The target was a PaaI family thioesterase from a Deltaproteobacteria bacterium: MPEENREEEFEKIAEALSESPYYKHLGMKIVKIRDKSSEAHLVLGAEHKNIWNTIHGGAVASLLDSTCGSSLYSMLDTDEGAITVDLRVNYLAPPREGLMIGKGKFVHRTRNLAWSEAEAYDNDGKLVARAQAIHRIIKRDWGK

The starting binder was an antibody Fv: VH: QVQLKQSDAELVKPGASVKISCKASGYNFAFFRTHWVKQKPEQGLDWIGYIRASDGTIKYNEKFKDKVTLTADKSSSTASMHLNSLTSEDSAVYFCKRSSPVNSYWGQGTTLTVSS VL: DILMTQSHKFMSTSVGDRVSITCKASQDVRGYVAWYQQKPGRSPKVLIYSALVRATGVPDRFTGSGSGTDFTLTISNVQSEDLTDYFCQQDYNYPDTFGVGTKLELK

The predicted pose of the binder on its target:
Amino acid sequence: MPEENREEEFEKIAEALSESPYYKHLGMKIVKIRDKSSEAHLVLGAEHKNIWNTIHGGAVASLLDSTCGSSLYSMLDTDEGAITVDLRVNYLAPPREGLMIGKGKFVHRTRNLAWSEAEAYDNDGKLVARAQAIHRIIKRDWGK
Amino acid sequence: QVQLKQSDAELVKPGASVKISCKASGYNFAFFRTHWVKQKPEQGLDWIGYIRASDGTIKYNEKFKDKVTLTADKSSSTASMHLNSLTSEDSAVYFCKRSSPVNSYWGQGTTLTVSS
Amino acid sequence: DILMTQSHKFMSTSVGDRVSITCKASQDVRGYVAWYQQKPGRSPKVLIYSALVRATGVPDRFTGSGSGTDFTLTISNVQSEDLTDYFCQQDYNYPDTFGVGTKLELK
Repeated sequence: MPEENREEEFEKIAEALSESPYYKHLGMKIVKIRDKSSEAHLVLGAEHKNIWNTIHGGAVASLLDSTCGSSLYSMLDTDEGAITVDLRVNYLAPPREGLMIGKGKFVHRTRNLAWSEAEAYDNDGKLVARAQAIHRIIKRDWGK
Repeated sequence: QVQLKQSDAELVKPGASVKISCKASGYNFAFFRTHWVKQKPEQGLDWIGYIRASDGTIKYNEKFKDKVTLTADKSSSTASMHLNSLTSEDSAVYFCKRSSPVNSYWGQGTTLTVSS
Repeated sequence: DILMTQSHKFMSTSVGDRVSITCKASQDVRGYVAWYQQKPGRSPKVLIYSALVRATGVPDRFTGSGSGTDFTLTISNVQSEDLTDYFCQQDYNYPDTFGVGTKLELK
């Protein structure tokens, strides 16, 4: 018999992340995890604004960090997880209210480290920001 | 393909109990929440609760907590909803559904009629 | 419980028209809103999730908009098969709650 369906494993992970308190607090979901790639959504509104009534850069960074991390799962064993040790964000255009889409890709893995990249787009497809991330790979129990 | 097949329509007497079943196929049933929803004509939809068989997690809408018991059987990929002490207010169509971050898969519905 | 209010139970339209169905949440739901279509005797079908995103296989004439507490489903170029029931749902906090629905009818 074939091994467990990896697409269903990715769906389980996406659901678990999307239902966590931080994701719900922000209005963020992981909508797709695939081989070496990911997609996440963040619905930006009044609660994401800074004191100048513009979208806080931290909301964009949260989307990019989550998108980067989610792109790693096809390259992790089922008993592995990842924690962020470095996130670099380049802010390229002002973010706007509405849907922001994070698209992530895996870049490289060693035994203990993983590299990934992500880009953030507004609902019109305009590139708002991009990021590079480094994660440390750790042993985790995902509930089998 | 993801499918949820519900048990047939039921006609029952007041005071009785009934079990409505929902058999899943095309996916790993135990990994995902199975939700239950009640729909009365002209009164809209009420979320009843969910069950996840992998870890035994159950959550009930408070308004159904004393009416409904949710169970699941991993080996048959079947979720079941038991309704007790039936009254005419329980007459409705009941749906099971599986949700994901980007989609929702519904059973065909089971009509329950509570009549003397 | 979060109340989802659709202010119109019925709306009249014609084939080819543009119609907007509204839904208001009693509190900020962080965009955790879905829109469903339901034909008589059938189970609901998701059209829009996360307030703004069309589900796979849903025609481009269906669009979602809004944020915070105010959400809208817009149907452009209404087709005869679109003359049925539509309702919103929040899944931000349990219990999940639904709007009572809006029936779209031929003018």

The site ran from a charged helix, spanning Glu8 to Glu19, through Lys24 to a strand ending at Val31, and included His41, Val43, Glu47 and Leu99. Binder residues are marked HC or LC, for heavy or light chain, and numbered sequentially along each; unmarked residues are the target's. None of these binders was made or assayed, so all structures and outcomes are predictions.

The first design combined HC R33S and LC D91K. HC Arg33 had formed salt bridges with Glu15 and Glu19, and the LC Asp91 backbone had hydrogen-bonded to Lys24. Predicted binding was weaker than for the parent, meaning the best design so far. No reliable pose emerged, but removing a positive charge beside the acidic helix was a plausible cost.

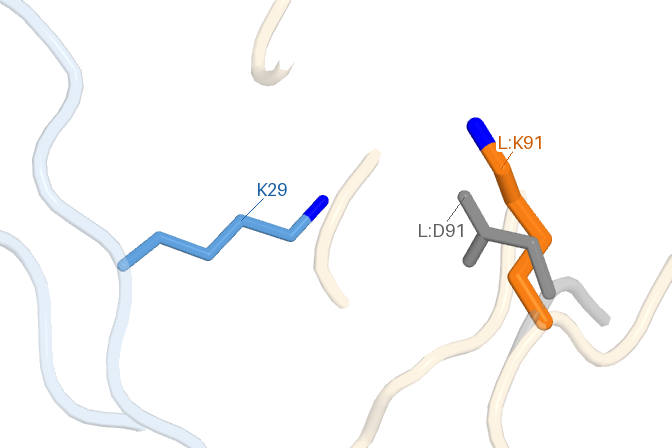
LC D91K near Lys29, with the old side chain gray, the new one orange and the target blue. These views use one predicted model apiece and draw its polar contacts as dashes; the text counts only contacts that most of the models share.

Next came LC G31N and LC Y32F. LC Gly31 had grazed Val43, while LC Tyr32 lay against Lys24, Gly27 and Lys29 and hydrogen-bonded to the backbones of Ser18 and Met28. The calculation disfavored the pair and left its placement uncertain. Phenylalanine lacks the hydroxyl for those bonds, though crowding by the asparagine may also have mattered.

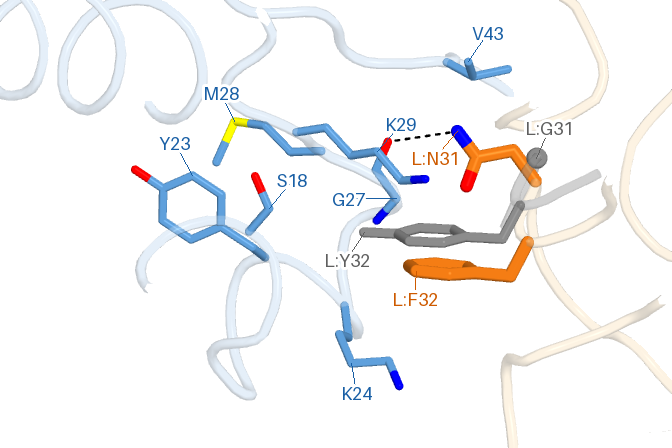
LC G31N and LC Y32F with Ser18, Lys24, Met28 and Val43.

LC R30H was paired with LC Y92E. The arginine had bonded to the His25 backbone and touched Gly27 and Glu47; the tyrosine had rested on Lys24, bonding to it through its own backbone. This design was predicted to bind worse. Its contacts were unresolved, but histidine may have been too short to stand in for arginine.

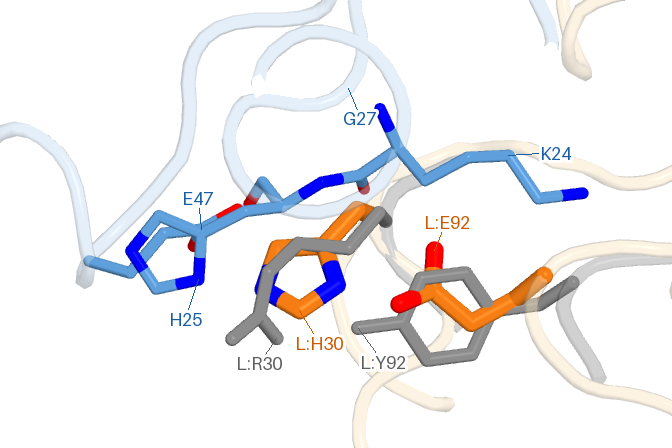
LC R30H and LC Y92E with Lys24, His25 and Glu47.

HC F31H and HC F32E replaced neighboring rings that sat on Lys12, the latter also on Glu11. Predicted binding weakened, with no dependable pose. Phenylalanine can cover the carbon stems of charged side chains, which these polar replacements probably did less well.

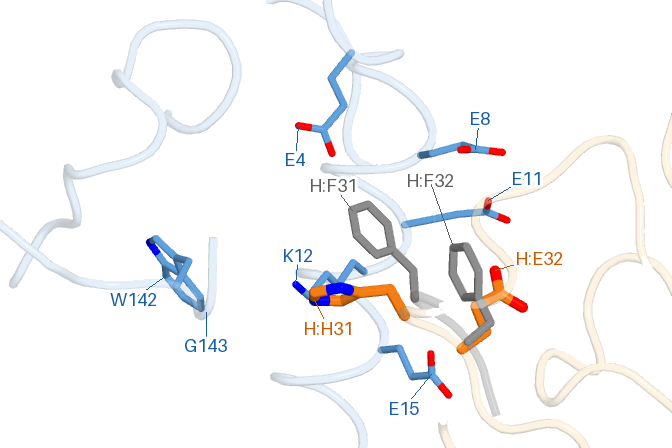
HC F31H and HC F32E overlaid on the parent's pose, near Glu8, Glu11 and Lys12.

HC G26L and HC S100W enlarged residues that had only brushed Glu8 and Glu11, respectively. The design was disfavored by the calculation and could not be placed with confidence. Tryptophan may have lacked room, or the loop may have needed glycine's flexibility.

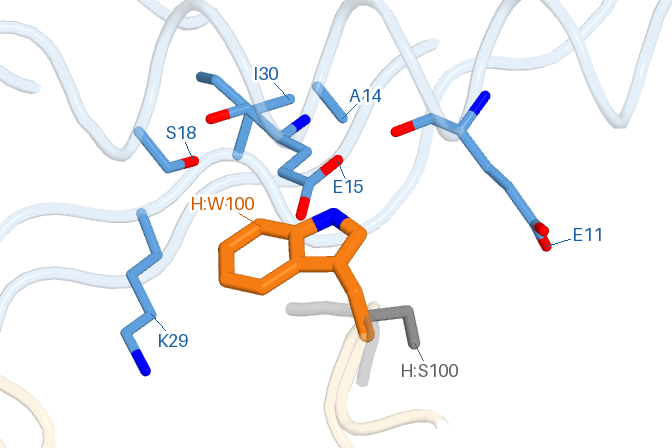
HC S100W among Glu11, Ala14, Glu15 and Ile30.

LC V53I added one carbon to a valine nestled against His41 and Leu99. It was predicted to bind worse. No trustworthy pose showed why, though a cost from so small an edit suggested a snug fit.

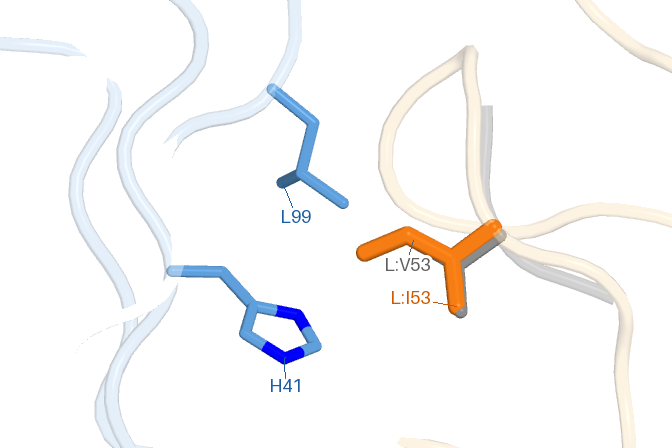
LC V53I beside His41 and Leu99.

Another design joined HC R98Y, at an arginine salt-bridged to Glu11, with HC S100P, at the serine skimming that same glutamate. Predicted binding fell. The new geometry was uncertain, but tyrosine could not preserve the charge pair, and proline may have distorted the loop.

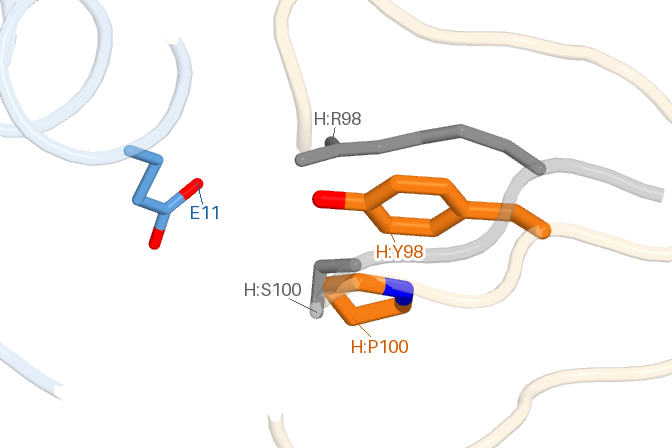
HC R98Y and HC S100P beside Glu11.

HC Y27M changed a tyrosine in marginal contact with Glu8. The calculation disfavored it, so the starting design remained the parent. There was no firm pose, and so faint a contact did not explain the result.

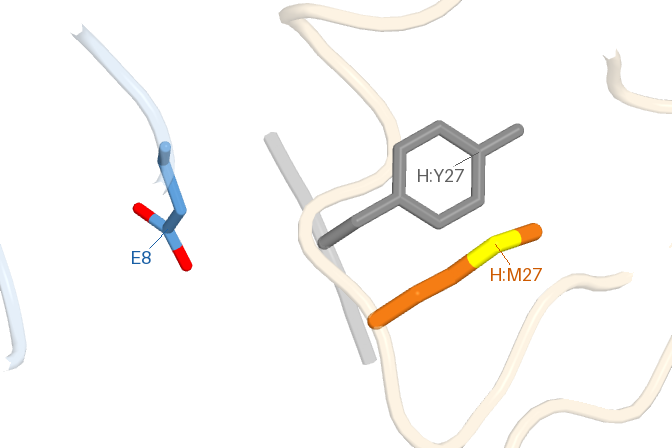
HC Y27M near Glu8.

HC P101T replaced a proline lying against Ala14 and Glu15. Predicted binding was stronger, and this design became the parent. The threonine kept contact with Glu15 and hydrogen-bonded to the Ile30 backbone. Its hydroxyl offered a bond that proline could not make, although freeing the loop from proline's ring may also have helped.

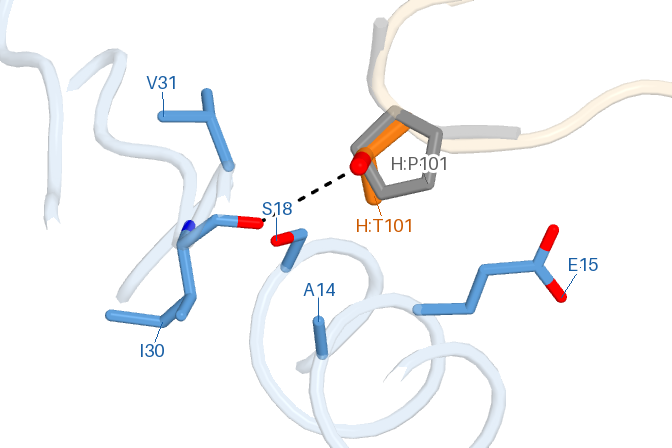
HC P101T with Ala14, Glu15 and Ile30.

HC T101D then altered that threonine, with its Glu15 and Ile30 contacts, while LC N93E changed a residue at the fringe of Lys24. The pair was predicted to bind far worse. No credible pose was found, but aspartate close to Glu15 suggested charge repulsion.

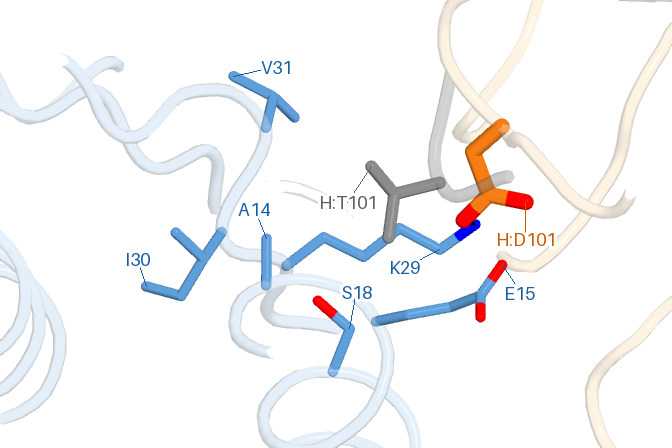
HC T101D with Glu15, Ser18 and Ile30.

HC D55L came with HC R98T. The aspartate had no lasting target contact, whereas the arginine paired with Glu11. The calculation strongly disfavored this design and left its contacts undefined. Losing the salt bridge was the likeliest cause, although neither replacement of HC Arg98 was tried alone.

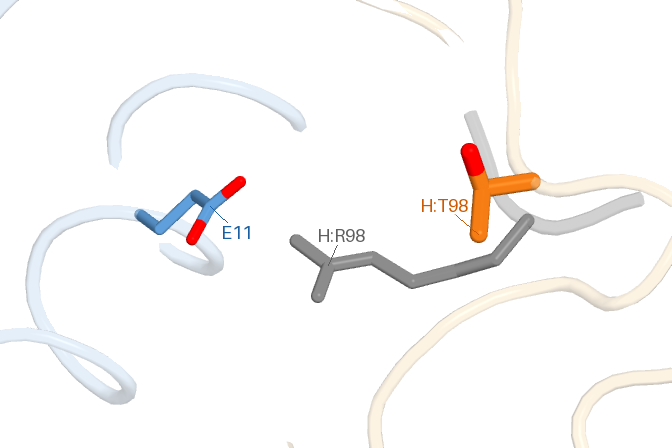
HC R98T superimposed on the parent's pose, beside Glu11.

HC F32Q and LC Y94H exchanged a phenylalanine now resting on Glu8 and Glu11 and a tyrosine that just reached Glu19. Predicted binding was much weaker. Without a settled pose, the loss of aromatic packing on the helix could only be suspected.

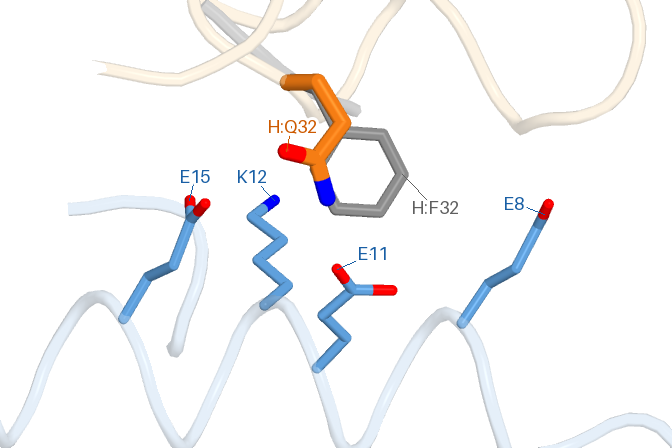
HC F32Q laid onto the parent's pose, with Glu8, Glu11 and Lys12.

HC R33K was tried with LC Y92R. In this parent, HC Arg33 bridged to Glu19, and LC Tyr92 still leaned on Lys24 and bonded to it through its backbone. The calculation favored the design, and both edits were carried forward. HC Lys33 retained the salt bridge and LC Arg92 hydrogen-bonded to the Lys24 backbone, while LC Tyr32 lost its bond to Ser18. Added positive charge may have suited this glutamate-rich site, but the two edits' contributions could not be separated.

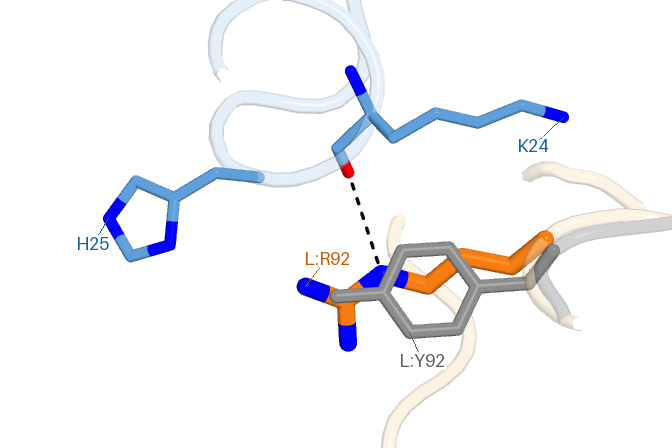
LC Y92R beside Lys24 and His25.

HC F31D and HC F32T replaced rings that both covered Glu8 and Lys12, with HC Phe32 also touching Glu11. This design was predicted to bind far worse, and its position was unresolved. The smaller side chains presumably gave up packing, and the aspartate may have been repelled by nearby glutamates.

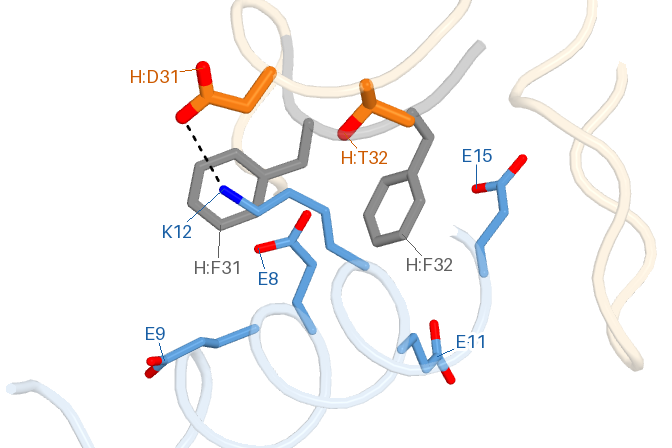
HC F31D and HC F32T with Glu8, Glu11 and Lys12.

HC S54G and HC V102T changed a serine that glanced off Lys12 and a valine seated against Val31. Predicted binding was far stronger, making this the new parent. HC Gly54 had no persistent contact, and HC Thr102 stayed on Val31. Nearby, HC Ser99 gained a hydrogen bond to Glu15, while HC Thr101 lost its bond to Ile30, which was evidently dispensable. The loop may have settled into a better arrangement, though neither edit could be credited alone.

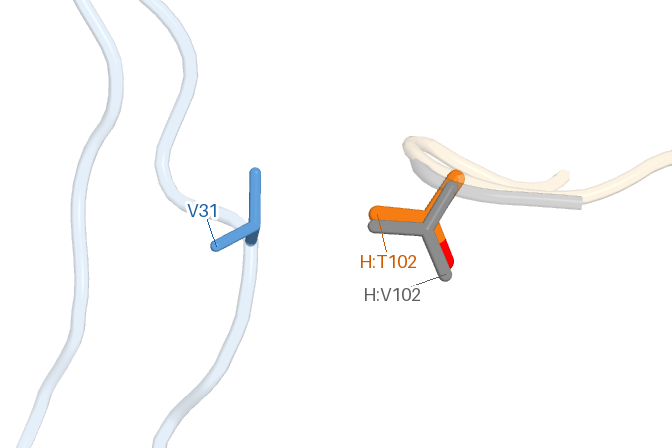
HC V102T beside Val31.

LC D96E lengthened an aspartate that made no consistent contact with the target. Predicted binding was essentially unchanged, and the parent was kept. The glutamate found no steady partner either, which probably explained the indifference.

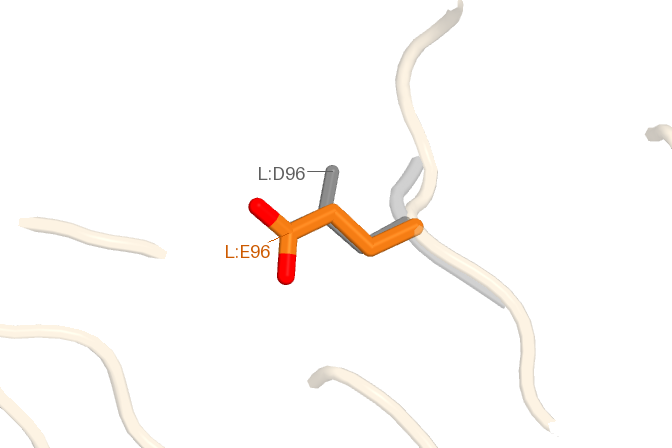
LC D96E, with no target residue close enough to draw.

The best design overall carried HC R33K, HC S54G, HC P101T, HC V102T and LC Y92R. Its interface was modelled with confidence, and it was predicted to bind far better than the start: VH: QVQLKQSDAELVKPGASVKISCKASGYNFAFFKTHWVKQKPEQGLDWIGYIRAGDGTIKYNEKFKDKVTLTADKSSSTASMHLNSLTSEDSAVYFCKRSSTTNSYWGQGTTLTVSS VL: DILMTQSHKFMSTSVGDRVSITCKASQDVRGYVAWYQQKPGRSPKVLIYSALVRATGVPDRFTGSGSGTDFTLTISNVQSEDLTDYFCQQDRNYPDTFGVGTKLELK

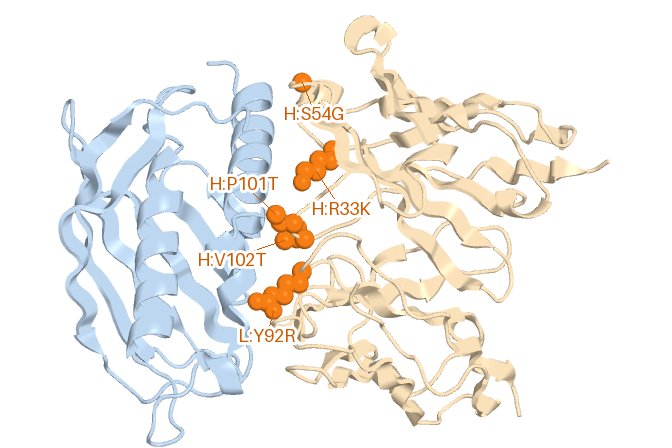
The final complex, with the target pale blue, the binder pale orange and the changed side chains as orange spheres.

Along the target's acidic helix, the predictions favored aromatic rings at HC Phe31 and HC Phe32, with positive charges at HC Arg98 for Glu11 and HC Lys33 for Glu19. They favored small, neutral, hydroxyl-bearing side chains from HC Ser99 to HC Thr102, facing Glu15, Lys29 and Val31.

On the light chain, they favored side chains able to hydrogen-bond to the target's backbone between Tyr23 and Met28, as LC Arg30, LC Tyr32 and LC Arg92 did. Compact hydrophobic packing completed the interface, with LC Leu52 on Val43 and Leu99, and LC Val53 on His41 and Leu99.

Although most evidence came from paired edits, the predictions argued against making the phenylalanines polar, removing the salt bridges or the LC Tyr32 hydroxyl, adding bulk at HC Ser100 or LC Val53, and pointing new acidic side chains at the helix.